Client: The target is isoform 2 of caspase recruitment domain-containing protein 16.

Its sequence is: MADKVLKEKRKLFIHSMGEGTINGLLDELLQTRVLNQEEMEKVKRENATVMDKTRALIDSVIPKGAQACQICITYICEEDSYLAETLGLSAGPIPGN

The starting minibinder is: MSIEELTRLTARAMYSKDEDIRRRGRRAANFFLAQGVLSMEEFDELQSYRSEYSKLGVSGSREALVIVERVVERVWAAQ

Co-folded model of the target and the binder:
Amino acid sequence: MADKVLKEKRKLFIHSMGEGTINGLLDELLQTRVLNQEEMEKVKRENATVMDKTRALIDSVIPKGAQACQICITYICEEDSYLAETLGLSAGPIPGN
Amino acid sequence: MSIEELTRLTARAMYSKDEDIRRRGRRAANFFLAQGVLSMEEFDELQSYRSEYSKLGVSGSREALVIVERVVERVWAAQ
Repeated sequence: MADKVLKEKRKLFIHSMGEGTINGLLDELLQTRVLNQEEMEKVKRENATVMDKTRALIDSVIPKGAQACQICITYICEEDSYLAETLGLSAGPIPGN
Repeated sequence: MSIEELTRLTARAMYSKDEDIRRRGRRAANFFLAQGVLSMEEFDELQSYRSEYSKLGVSGSREALVIVERVVERVWAAQ
């Protein structure tokens, strides 16, 4: 399940995430209403580094359930194929282009 | 429109040869999952159309995206 994937690969996510991808992911989560504006701004405001933002994001998304985690995985597979490959993410509904 | 029809239209957009249409189709799929329009099972079913719809011409996928984004707007407005 997608939440298990994020839990198991948490450290690798944090150390491999790029600034462009974390910002795009935050925007995706806002536009799909997984995060509200306040939550998204808190992640950005309270975390100076990409690694800290990634840590905060993953820790906020995991409790939201498997559907929220799947949205993260799907975004990464489509928008950052290098990160997806690094994380060993299996193909979801989005092709591994 | 049925869920089955919406799923197929979303898949047509998601597997477009055009990068912009693919990205917008993926975002719509994520929105439908997040809002409960598609169940996890229905979301996973999108992948079953990859082989068929990756061959669809750009105009066909663009037509599908227009419909899909209209549904997104309708769901968004109902929030």

Consultant: The structures and binding outcomes here are all computed predictions, with no measurements behind them.

Client: Take the starting design as the template. If you try N30R in the binder, what outcome for binding do you anticipate?

Consultant: A predicted decline. N30, on the binder's second helix, hydrogen bonds to the target's E28 and rests against its I71. Arginine could in principle pair with that glutamate, but this variant cannot be placed reliably on the target, so the longer side chain may not fit. The template stays.

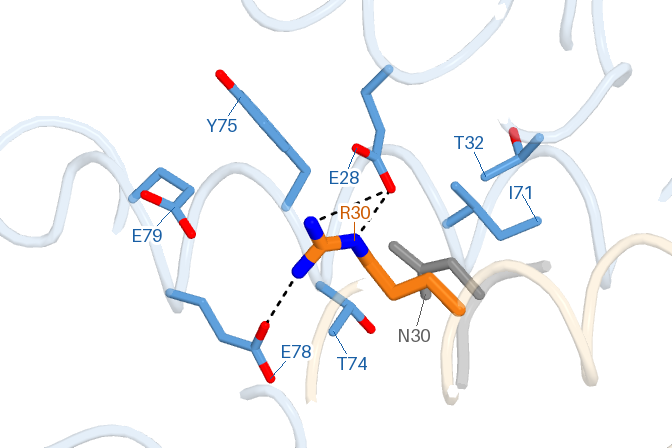
N30R is shown with the old side chain gray, the new one orange and target residues, including E28 and I71, blue. Only one of the repeated predictions is pictured each time, with dashes for its possible hydrogen bonds; the text follows the consensus of the predictions, so the two can differ.

Client: Does N30F weaken the interaction between the binder and the target?

Consultant: Yes, it weakens the modelled interaction. A phenylalanine ring cannot supply asparagine's hydrogen bond to target E28, and it needs more room. Either could matter, though the variant's bound arrangement is too uncertain to tell. N30 stays.

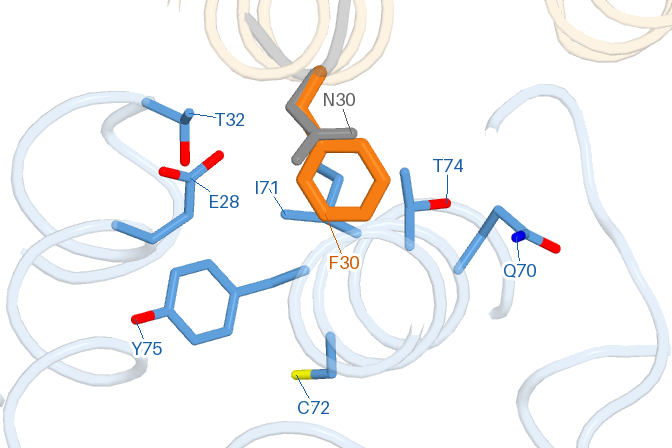
N30F is laid onto the earlier design's pose, near target E28, I71 and Y75.

Client: Does F43L weaken or strengthen binding to the target?

Consultant: It weakens predicted binding, so it is dropped. F43, on the binder's third helix, lies against target Q70 and P93. With leucine, no dependable complex emerges. My inference is that the flat ring covers this patch in a way a smaller, branched side chain cannot.

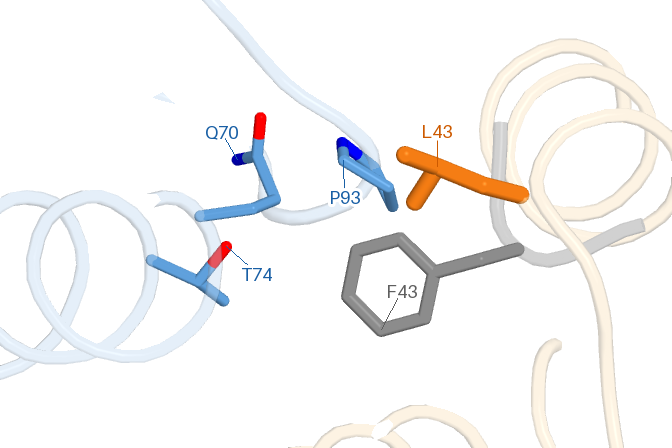
F43L is laid onto the earlier design's pose, with target Q70, T74 and P93.

Client: Would S54I be a gain or a loss for binding?

Consultant: A large predicted gain. S54, on the binder's third helix, has no lasting contact with the target, whereas isoleucine reaches target I94. That hydrophobic pairing plausibly explains the benefit. Elsewhere, binder R27 settles against target E28 and loses its hydrogen bond to target Q31, while binder Y15 and Q47 come away from target P95 and P93, respectively. S54I joins the template.

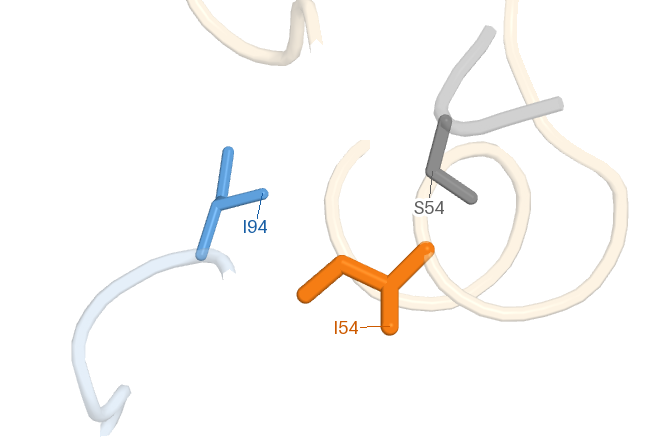
S54I is shown with target I94.

Client: If W76I is the only difference from this new template, does binding remain the same?

Consultant: Yes, it is expected to remain about the same. W76, on the binder's fourth helix, leans on target R33, and isoleucine does too. Binder Q79 also trades packing for a hydrogen bond with that arginine. The large ring seems dispensable, but this step brings no advantage, so W76 stays.

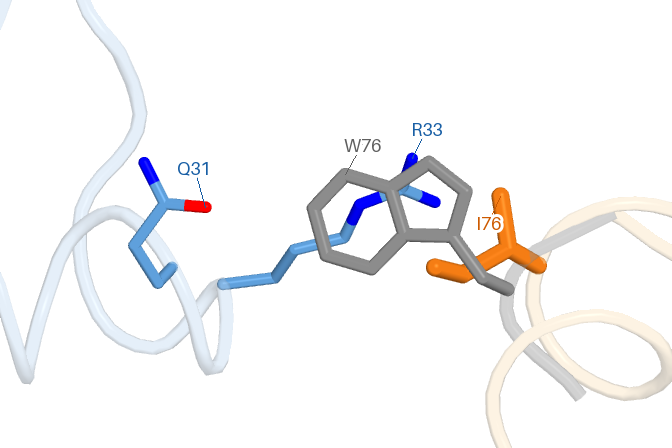
W76I is shown with target Q31 and R33.

Client: Does the M40T variant bind the target more tightly than the template?

Consultant: No, predicted binding is far weaker. M40, on the binder's third helix, lies along target Q67 and Q70. The threonine variant finds no convincing placement. Threonine is short, polar and branched close to the backbone, so it probably cannot cover the same surface. M40 stays.

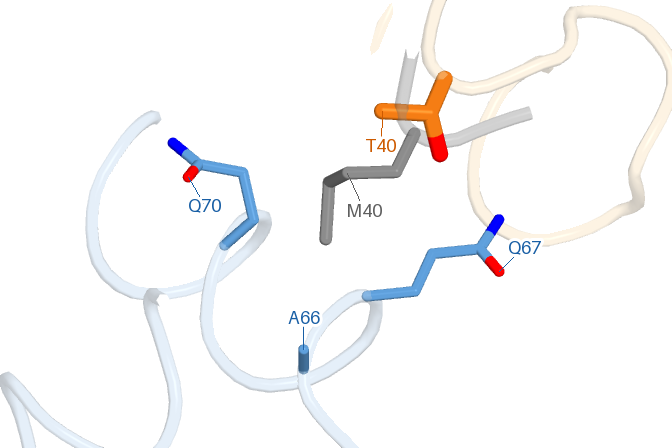
M40T is shown with target A66, Q67 and Q70.

Client: What would you anticipate from N30S in the binder?

Consultant: A decline in computed binding. Serine still touches target I71, but lacks asparagine's hydrogen bond to target E28 and its contact with T74. Binder R26 also loses target Y75, and binder I54 loses target I94. Being small and polar is apparently insufficient, perhaps because serine falls short of the glutamate. The template keeps N30.

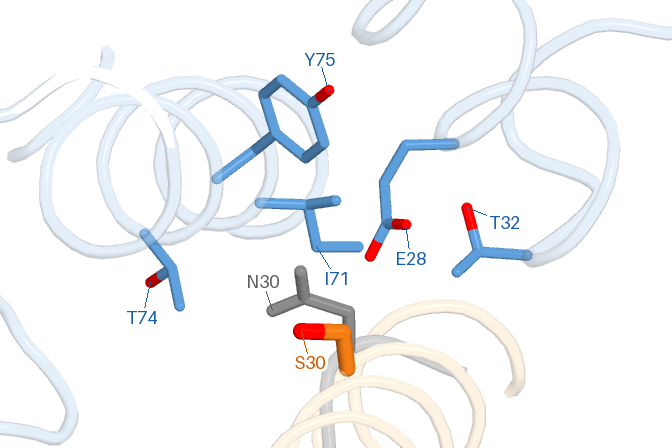
N30S is shown with target residues including E28, I71 and T74.

Client: Does M40Y weaken the interaction with the target?

Consultant: Yes, the predicted interaction is much weaker. Methionine fits against target Q67 and Q70, while the tyrosine variant has no trustworthy bound structure. A rigid, bulky ring may be unable to follow a surface that a flexible chain can. The template is unchanged.

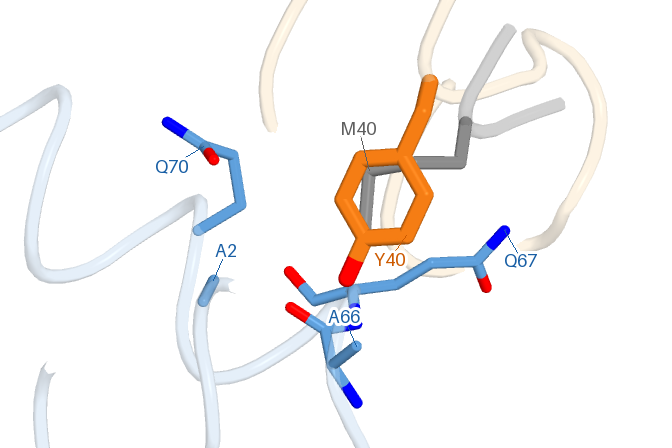
M40Y is shown with target A2, A66, Q67 and Q70.

Client: Does R50I weaken or strengthen binding?

Consultant: It greatly weakens modelled binding. In the template, R50 on the binder's third helix hydrogen bonds to the backbone of target G92. Isoleucine touches target P93 instead, and its side chain cannot make such a bond. The salt bridge from binder R27 to target D27 also disappears, as does the contact between binder I54 and target I94. R50 stays.

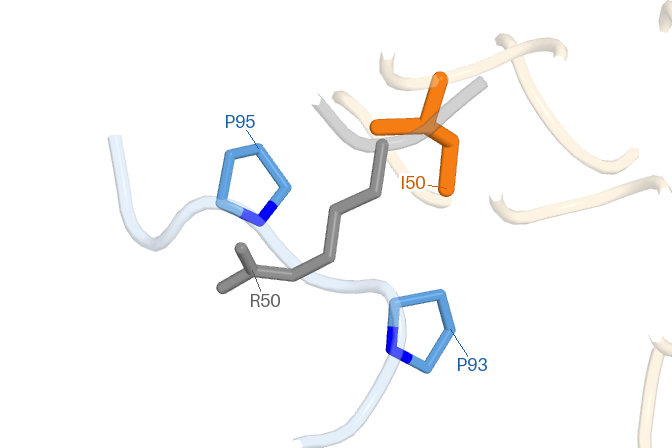
R50I is shown with target P93 and P95, the old binder laid onto the new pose.

Client: Would R50S be a gain or a loss?

Consultant: A large predicted loss, so it is set aside. Serine can form hydrogen bonds, but probably lacks the reach that takes arginine to the backbone of target G92. That remains an inference, because the variant's position on the target is unresolved.

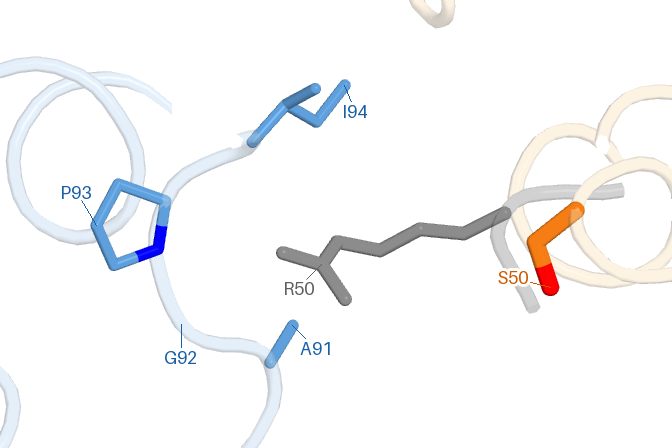
R50S is laid onto the earlier design's pose, beside target A91, G92, P93 and I94.

Client: With Y15A as the only difference from the template, would binding remain the same?

Consultant: No, it is predicted to increase. Y15, on the binder's first helix, sits against target I94, while alanine only grazes target P95. Binder I54 loses its contact with target I94, and binder E19 comes near the similarly charged target E79. These contacts do not explain the improvement. Y15A is carried forward alongside S54I.

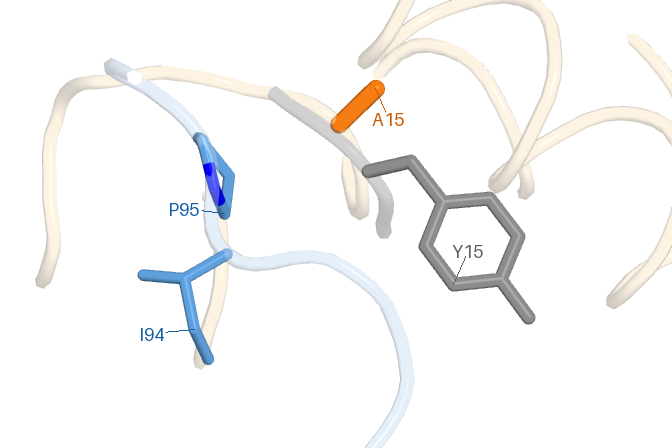
Y15A is shown with target I94 and P95.

Client: Does the binder's F31Q variant bind more tightly than that template?

Consultant: No, computed binding is far weaker. F31, on the binder's second helix, rests on target T32, and glutamine keeps that contact. Binder M40 gains target A66, while binder Q79 loses target R33. Those shifts hardly account for so large a drop; possibly a polar amide covers the threonine less well than an aromatic face. F31 stays.

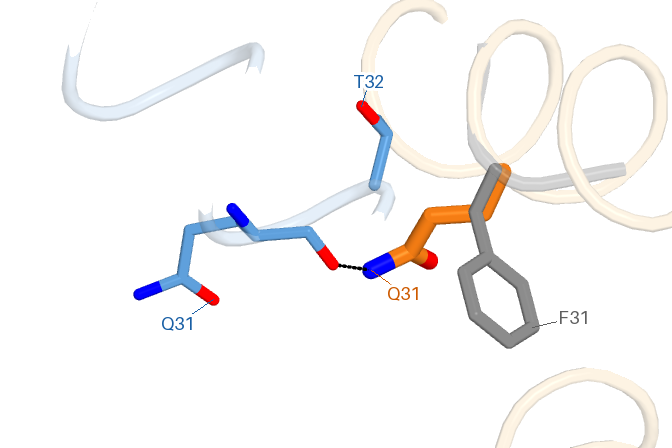
The binder's F31Q is shown with the target's Q31 and T32.

Client: If the step is R50Y, what outcome do you anticipate?

Consultant: A steep decline in predicted binding. In this template, binder R50 only brushes target E78 and P93, and tyrosine just skims P93. Some contacts appear, including a hydrogen bond from binder N30 to the backbone of target I71, but binder R26 and F43 lose their packing against target E79 and T74, respectively. Losing a long, positive side chain near an acidic patch may be the cost shared with isoleucine and serine. R50 stays.

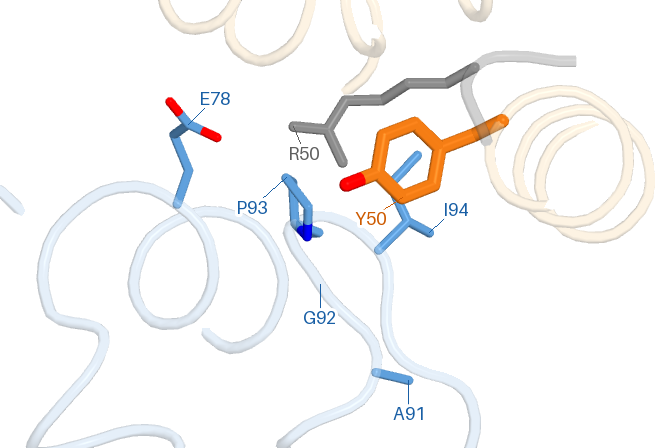
R50Y is shown with target residues including E78, G92 and P93.

Client: Does Q47M weaken the interaction between binder and target?

Consultant: No, the predicted interaction tightens greatly. Q47, on the binder's third helix, makes only glancing contact with target T74, and methionine has no consistent target partner. Binder S51 does come to rest against target P93. Methionine might stabilize or reseat the helix, but direct contacts leave the size of the gain unexplained. Q47M enters the template with S54I and Y15A.

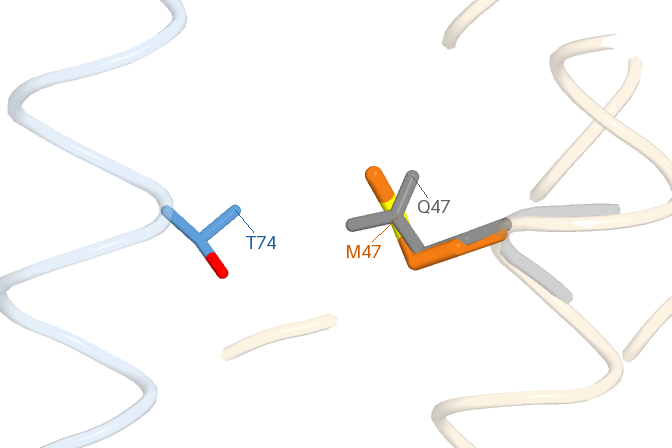
Q47M is shown with target T74.

Client: Does M40L weaken or strengthen binding?

Consultant: Neither, modelled binding is steady. Leucine meets target A66, Q67 and Q70 just as methionine does in this template. Set beside threonine and tyrosine, this suggests that the site suits a medium-sized, nonpolar side chain. The template retains M40.

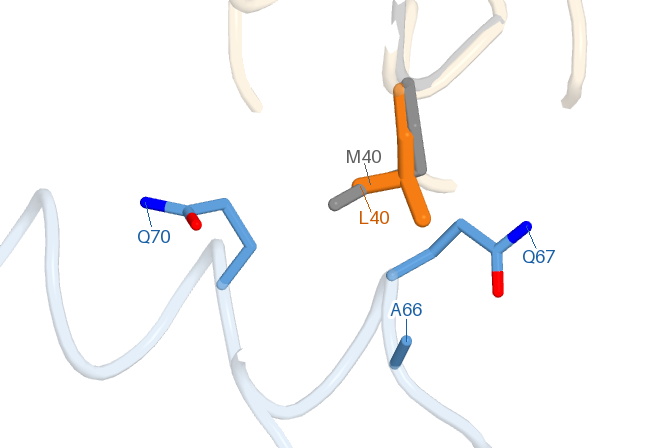
M40L is shown with target A66, Q67 and Q70.

Client: Would the mutation F31Y be a gain or a loss?

Consultant: Neither one, by the predictions. Tyrosine keeps phenylalanine's contact with target T32, and binder R50 gains a salt bridge to target E78 with no clear net benefit. Together with the glutamine result, this points to the ring as the useful feature. F31 stays.

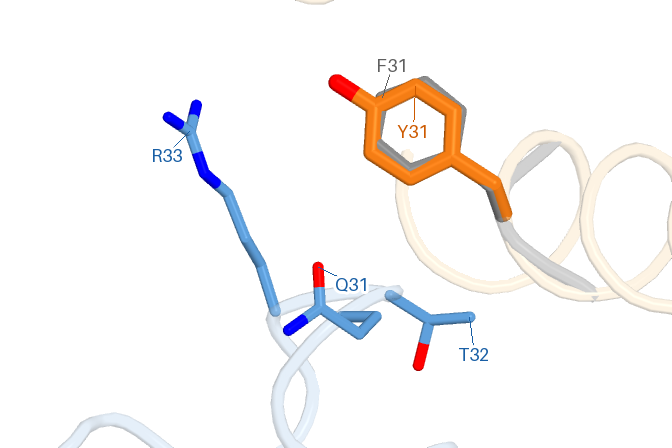
F31Y is shown with target Q31, T32 and R33.

Client: If N30I is the only change to the template, does binding remain the same?

Consultant: No, it is expected to decrease sharply. Binder N30 hydrogen bonds to target E28 and touches target I71, and with isoleucine there is no reliable picture of the complex. A branched hydrocarbon would probably leave that glutamate short of a polar partner. N30 stays.

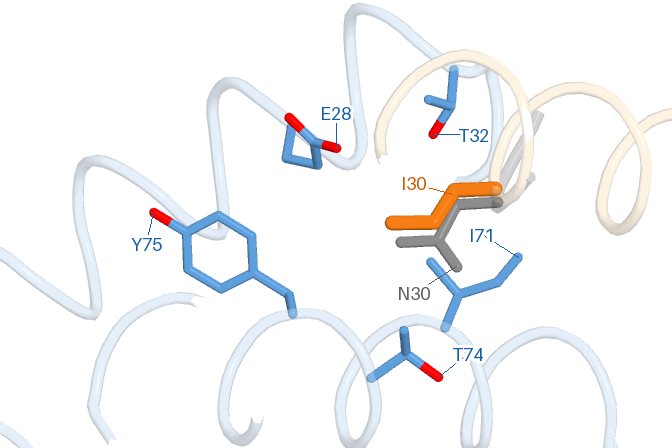
N30I is shown with target residues including E28, T32 and I71.

Client: Does the F43W variant bind more tightly than the template?

Consultant: No, predicted binding is much weaker. Tryptophan touches target Q70 and T74, as phenylalanine does, but binder S51 loses target P93. The larger ring may nudge the third helix out of place, though the contacts alone do not establish that. F43 stays.

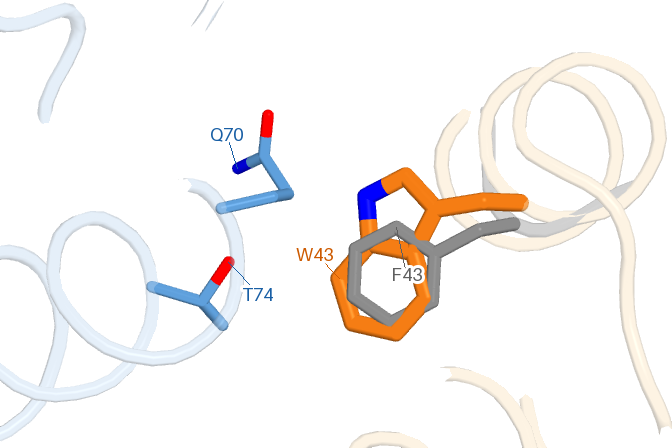
F43W is shown with target Q70 and T74.

Client: Which design comes out best overall?

Consultant: The one carrying Y15A, Q47M and S54I. It is predicted to bind far better than the start, and its interface is modelled with confidence.

Its sequence is: MSIEELTRLTARAMASKDEDIRRRGRRAANFFLAQGVLSMEEFDELMSYRSEYIKLGVSGSREALVIVERVVERVWAAQ

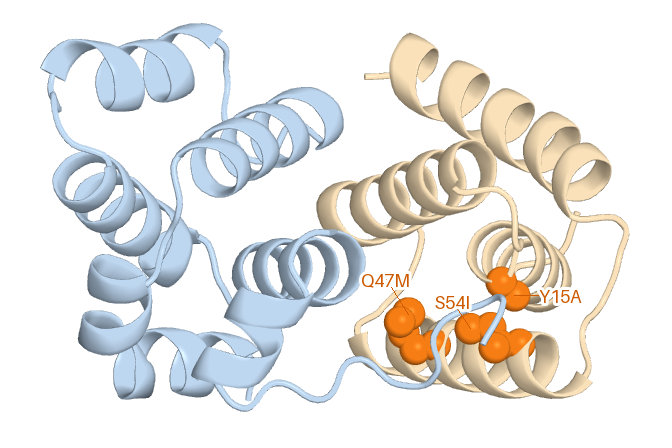
The whole final complex shows the target in pale blue and the binder in pale orange, with the side chains changed by Y15A, Q47M and S54I as orange spheres.

Client: What does this target want from a binder?

Consultant: The predictions favor a positively charged second helix facing the target's acidic residues. Binder R22 pairs with target E78, R23 with E79, R26 with E28 and E79, and R27 with D27 and E28, although no step tests those arginines. On the same helix, they favor asparagine at 30, hydrogen bonded to target E28, and phenylalanine or tyrosine at 31, over target T32.

On the binder's third helix, they favor methionine or leucine at 40, against target A66, Q67 and Q70, and phenylalanine at 43, against target Q70 and T74. The target loop around P93 suits arginine at binder position 50, for a hydrogen bond to its backbone, and isoleucine at 54, for hydrophobic contact. Methionine at 47 and alanine at 15 also help, for reasons the contacts leave open, while 76 accepts tryptophan or isoleucine.

In the binder, the predictions argue against arginine, serine or hydrophobic residues at 30, glutamine at 31, threonine or tyrosine at 40, leucine or tryptophan at 43, and isoleucine, serine or tyrosine at 50. At these positions, touching the target appears insufficient unless size, shape and polarity also match.